# Mutating a minibinder against a COQ10 START domain protein

The target was a Coenzyme Q-binding protein COQ10 START domain-containing protein from Bilateria.

Target sequence: MKLAQRAALGYMGGATRTLMRYSMNQMFDVVSEVEHYHKFVPYCKKSQVTSRRPGFLKADLVVGFPPVVESYTSSVTLARPHLVRAVCTEGKLFNHLLTIWKFSPGIHGQPDTCTLDFSVSFEFRSMIHSQMAHVFFSDAVRKNVNSFLVEAQRRYGKESILARRPQIVETS

Starting binder: MMSEEEIKRAVRRVKRAGGADADEQLLQIFLRALRERREARRRRGDEDDLDEDPELFFYFISLLRE

Backbone model:
Amino acid sequence: MKLAQRAALGYMGGATRTLMRYSMNQMFDVVSEVEHYHKFVPYCKKSQVTSRRPGFLKADLVVGFPPVVESYTSSVTLARPHLVRAVCTEGKLFNHLLTIWKFSPGIHGQPDTCTLDFSVSFEFRSMIHSQMAHVFFSDAVRKNVNSFLVEAQRRYGKESILARRPQIVETS
Amino acid sequence: MMSEEEIKRAVRRVKRAGGADADEQLLQIFLRALRERREARRRRGDEDDLDEDPELFFYFISLLRE
């Protein structure tokens, strides 16, 4: 489905692929530790893990631009060190939000690198929400991924070879 | 430039009318407000955030939910 058709049907999505100068486990830790998102994820004001079991967690998130904020619950599937998959079904802006983070080897023979594949899809409540989101978040996927890179830099130190900006693979 | 109160009144008017093109009318109010705020930022010489206006975005979302 072409990007314009998806927006008219109330959907938006995007994907990036980024080479990281951090190991798969390092990036998995940054992405899977949802309790820290409020410190670095754009517009995230609260992030609290409410239950955790092997391979799964639930978290309550508050996002927005105060005084206008929205709360929702994210159900997260984890497969260390390869996958973090999050589903939200109760947002005021959207009926359904899916994010998928995949980690694979980066540069051959360099285990301190990885390839990060990120994708996101929204099912918006209405066409106007979709159209506003397309106008407002024209590069939101890239900016979101960059916030995790900045957090990795804070935790693990600067890369000697800086990752290029996340490459957009698909947006809709 | 539309004030927050003017935006609120315009949104409420369209929502009360409830016509088949209400969503398009709401979008045009948003786009007008966005353009005016971008122009005001440009006149001040503030070129950061030209494509991003989270305050307007979330305010408008709150009005749609009333």

All structures and effects on binding described here were computed, not measured.

## Trial 1: S62Y

S62Y was expected to leave affinity about the same. On binder helix 3, the serine only grazed target V68, whereas the tyrosine packed against it, and binder L64 picked up target M132. The extra contact brought no clear benefit, so the starting design remained the template, the best design so far.

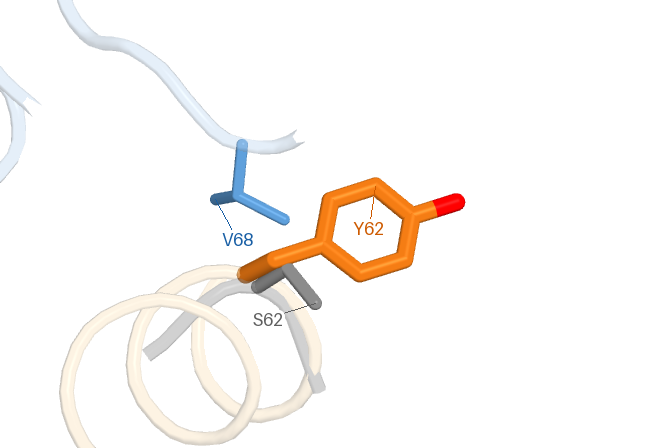
S62Y beside target V68, with the old side chain in gray, the new one in orange and target residues in blue. The close-ups each come from a single predicted structure, whose polar contacts are dashed; the description keeps to bonds found in a majority of the models.

## Trial 2: F58L

F58L was expected to reduce affinity sharply. The phenylalanine, on helix 3, had lain against target G64, F65 and V68. The leucine variant could not be placed reliably, so its contacts are unknown. A flat ring can lie close over a glycine backbone, which a branched side chain may do poorly.

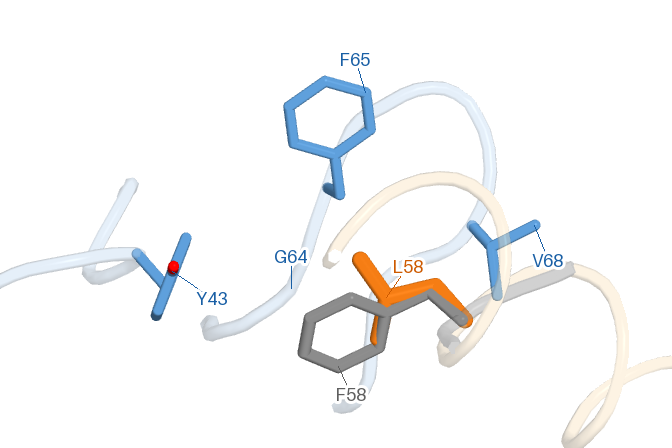
F58L laid onto the earlier design's pose, with target Y43, G64, F65 and V68.

## Trial 3: F30I

A large drop in affinity was expected from F30I. The phenylalanine on helix 2 had packed against target M132 and V135, and with isoleucine the binding mode became uncertain. Isoleucine branches right beside the backbone, which may fit badly against this target helix.

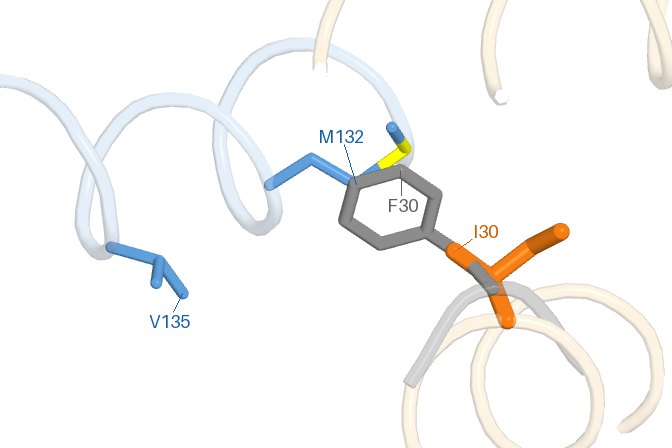
F30I with target M132 and V135.

## Trial 4: E55Q

E55Q was expected to enhance affinity, and it entered the template. Both side chains packed from helix 3 onto target F65, but a neutral amide is probably easier to shield from water there than a carboxylate.

Other contacts shifted too. Binder L34 reached target V135, and binder R38 hydrogen-bonded to its backbone. Binder D51 took over the salt bridge to target K143 from E52, which also lost its hydrogen bond to target Y43.

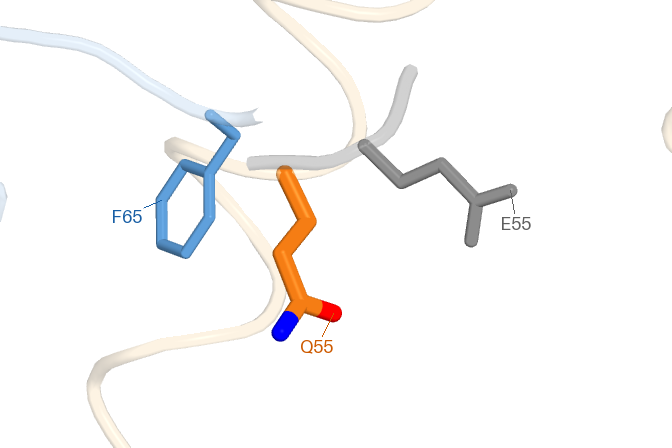
E55Q with target F65.

## Trial 5: F57W

Expected affinity hardly moved with F57W. The phenylalanine on helix 3 sat among target H129, M132, A133 and F136. Tryptophan kept the packing on M132, A133 and F136, reached L93 and F124, and hydrogen-bonded to the H129 backbone. The site evidently had room for a larger ring, but the template kept F57.

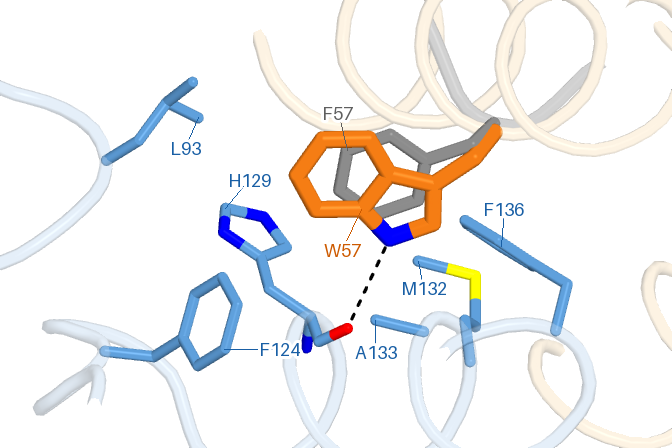
F57W with target L93, F124, H129, M132, A133 and F136.

## Trial 6: L27S

L27S was expected to reduce affinity. The leucine had packed from helix 2 against target Q131 and M132, while serine only brushed I128 and Q131. A short polar side chain probably left this largely greasy surface uncovered.

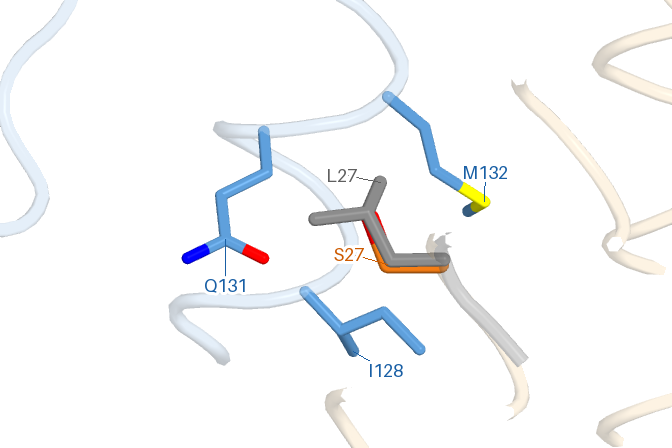
L27S with target I128, Q131 and M132.

## Trial 7: R65Y

With R65Y, affinity was expected to fall. At the end of helix 3, the arginine had formed a salt bridge with target E70, despite lying near the positive target K92. Tyrosine gave up that bridge and scarcely reached target K92 and L93. The ion pair seems to have been worth more than relief from the repulsion.

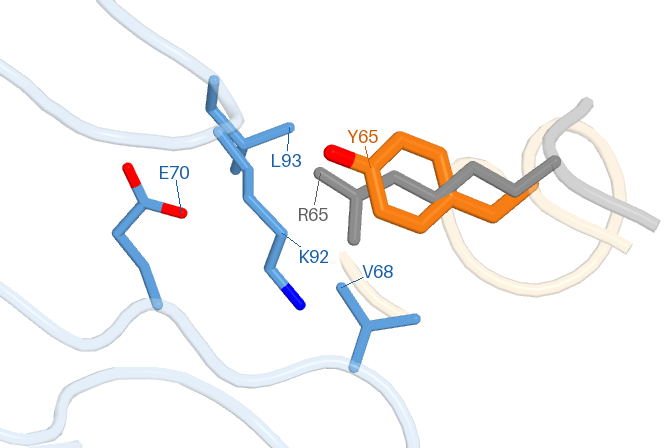
R65Y with target V68, E70, K92 and L93.

## Trial 8: S62W

S62W made little difference to expected affinity and was set aside. In this template the serine touched target P67. Tryptophan lay on target V68 instead, while binder I61 lost its own contact with V68, so the ring may simply have traded one contact for another.

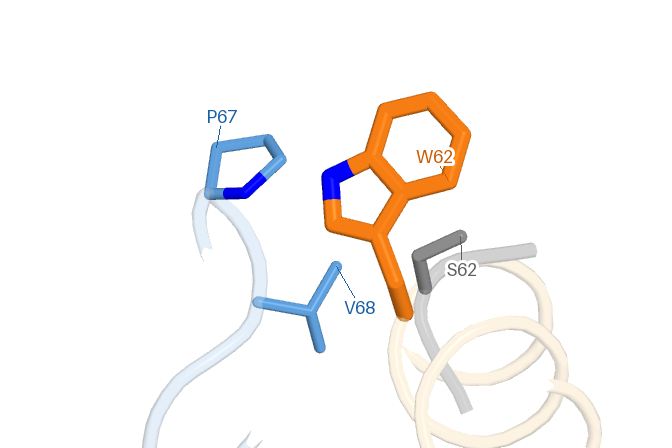
S62W with target P67 and V68.

## Trial 9: P54I

P54I was expected to enhance affinity and joined E55Q in the template. Isoleucine met the same aromatic cluster as proline: target Y43, F65 and F136. It may have filled that space better, and it restored a backbone NH to helix 3.

Nearby, binder L50 gained packing on target F136, and binder D51 on Y43 and F65, although binder R38 lost its hydrogen bond to target V135.

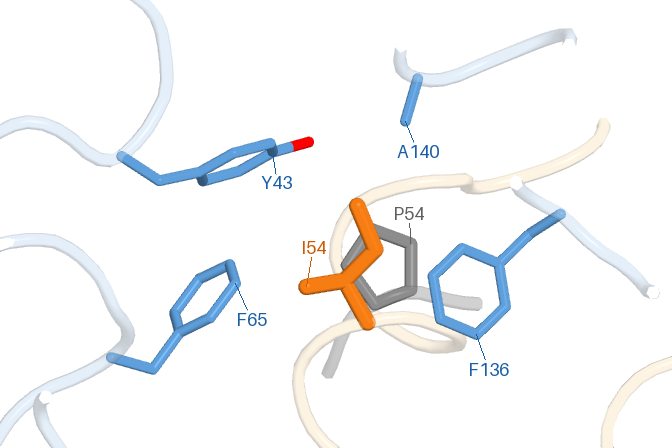
P54I with target Y43, F65, F136 and A140.

## Trial 10: F57L

A loss of affinity was expected for F57L. Phenylalanine had spanned target L93, M132, A133 and F136, but leucine retained only M132 and F136. Binder F30, L34 and D53 gained contact with F136 without making up the difference. Since tryptophan had been tolerated, the site appeared to need the reach of an aromatic ring.

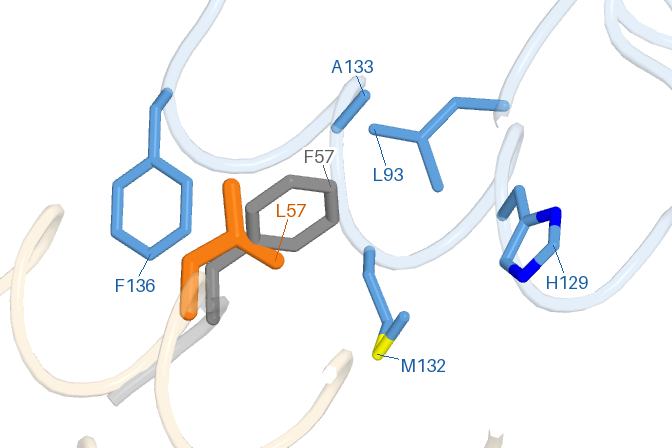
F57L with target L93, H129, M132, A133 and F136.

## Trial 11: L50W

L50W was expected to reduce affinity. Early in helix 3, the leucine had packed against target F136, D139 and K143. Tryptophan lay against Y43, A140 and K143 instead, and binder D51 lost its packing on target Y43 and F65. The bulky ring may have crowded its neighbor out.

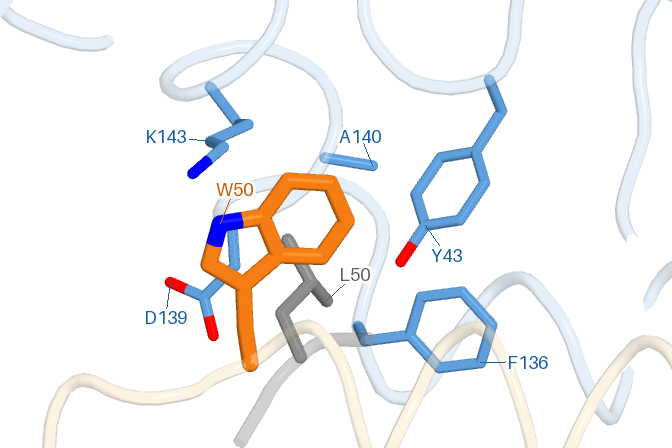
L50W with target Y43, F136, D139, A140 and K143.

## Trial 12: L64K

L64K was expected to be roughly neutral for affinity, and the template was unchanged. Near the end of helix 3, lysine packed on target I128 just as leucine had. Its methylene chain could presumably supply that contact while the charged tip stayed in water.

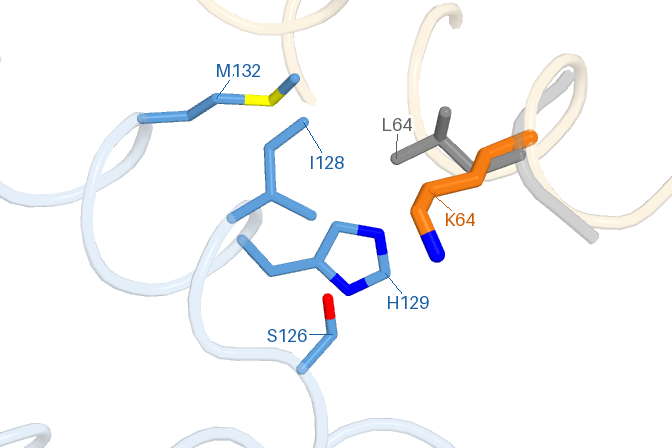
L64K with target S126, I128, H129 and M132.

## Trial 13: F57E

F57E lowered the expected affinity. Like leucine, glutamate kept target M132 and F136 but lost L93 and A133, and it brought a charge into nonpolar surroundings. The shared loss of contacts again pointed to incomplete filling of the site.

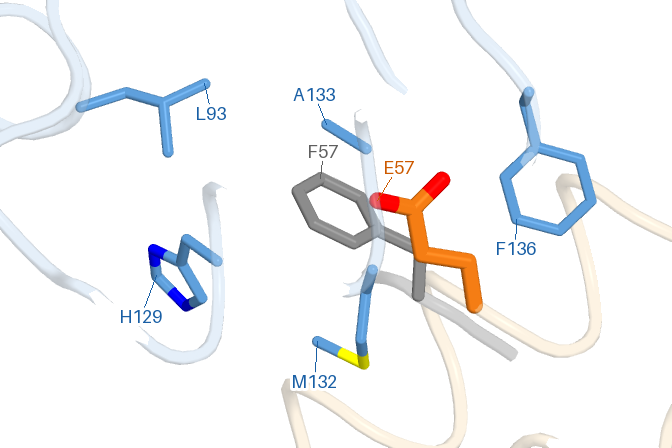
F57E with target L93, H129, M132, A133 and F136.

## Trial 14: F30L

F30L was expected to reduce affinity greatly. Leucine kept the phenylalanine's contact with target M132 and added F136. However, binder L26 and L27 both lost target I128, and binder L34 moved from target V135 to F136. Together with F30I, this suggested that a branched aliphatic side chain here disturbs the seating of helix 2.

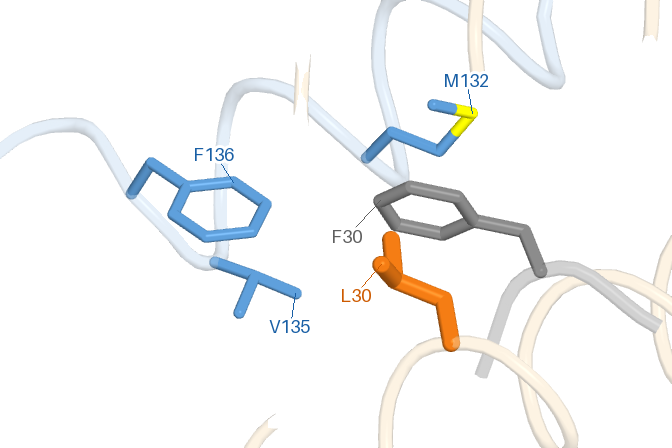
F30L with target M132, V135 and F136.

## Trial 15: L50S

Affinity was expected to decline with L50S. Serine gave up the leucine's packing and only skimmed target Y43, D139 and K143. As with tryptophan, binder D51 lost its packing on target Y43 and F65. A medium-sized hydrophobe seemed to support this end of helix 3 better than either extreme.

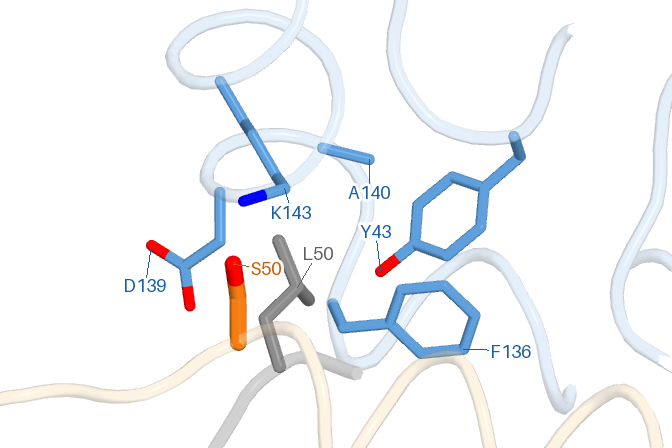
L50S with target Y43, F136, D139, A140 and K143.

## Trial 16: S62Y

On the P54I/E55Q template, S62Y was expected to leave affinity essentially unchanged. Serine and tyrosine both packed on target V68, while binder I61 lost target M132. Position 62 behaved like a rim position with little to gain from bulk, and serine stayed.

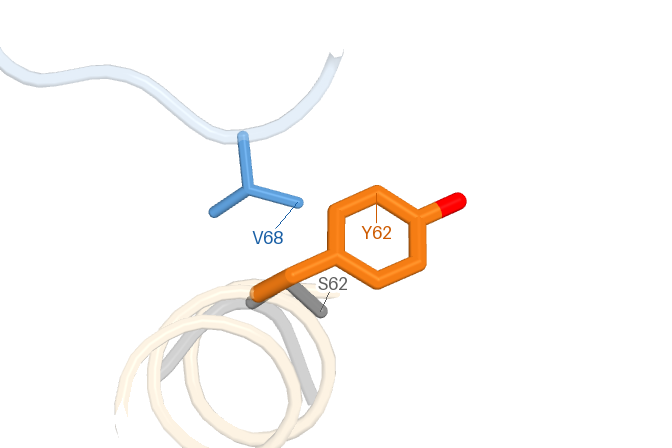
S62Y with target V68.

## Trial 17: F30A

F30A was expected to enhance affinity and was kept. Alanine still touched target M132, as phenylalanine had. Binder L34 gained target M132 and F136, and binder R38 packed on V135, although binder L27 and I61 lost M132 and binder D51 lost its salt bridge to target K143.

A small, helix-favoring residue may have let helix 2 settle in a way that branched leucine and isoleucine did not. The contacts alone do not explain why the bulky phenylalanine had been tolerated.

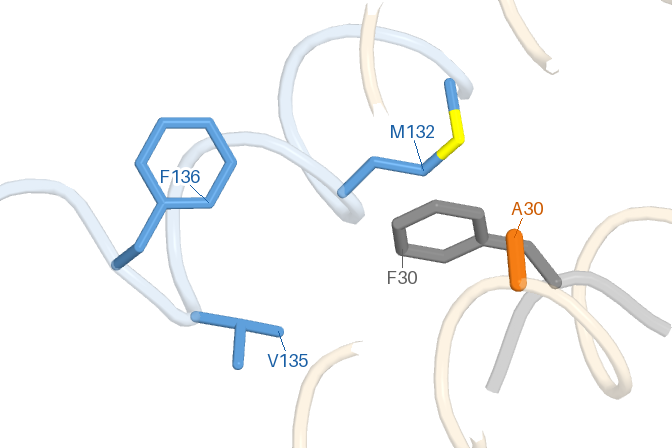
F30A with target M132, V135 and F136.

## The F30A/P54I/E55Q design

The best design overall carried F30A/P54I/E55Q. Its interface was modelled with confidence, and its expected affinity was far higher than that of the starting binder.

Final binder: MMSEEEIKRAVRRVKRAGGADADEQLLQIALRALRERREARRRRGDEDDLDEDIQLFFYFISLLRE

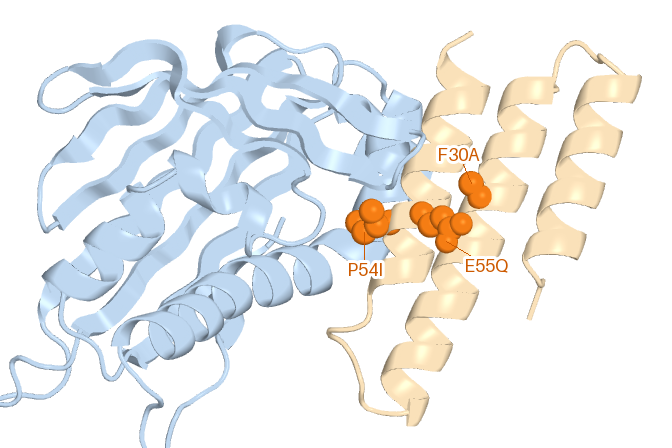
The final complex, with the target in pale blue, the binder in pale orange and side chains that differ from the start as orange spheres.

## What the predictions favor

The predictions favored a nonpolar core on binder helix 3. Position 57 needed an aromatic ring, phenylalanine or tryptophan, against target M132, A133 and F136. Position 58 preferred phenylalanine to leucine over target G64 and V68. Isoleucine at 54 suited target Y43, F65 and F136, with neutral glutamine at 55 beside F65 and a medium-sized leucine at 50.

On helix 2, they favored leucine at 27 and alanine at 30, with L34 lying across target M132, V135 and F136. At the edge, they favored keeping binder R65 paired with target E70. The final model also paired binder R41 with target D139 and binder E47 with target R142, though neither pair was tested.

The substitutions to avoid were leucine or isoleucine at 30, leucine at 58, leucine or glutamate at 57, serine at 27, serine or tryptophan at 50, and tyrosine at 65. Larger rings at 62 and lysine at 64 were tolerated but offered no predicted gain.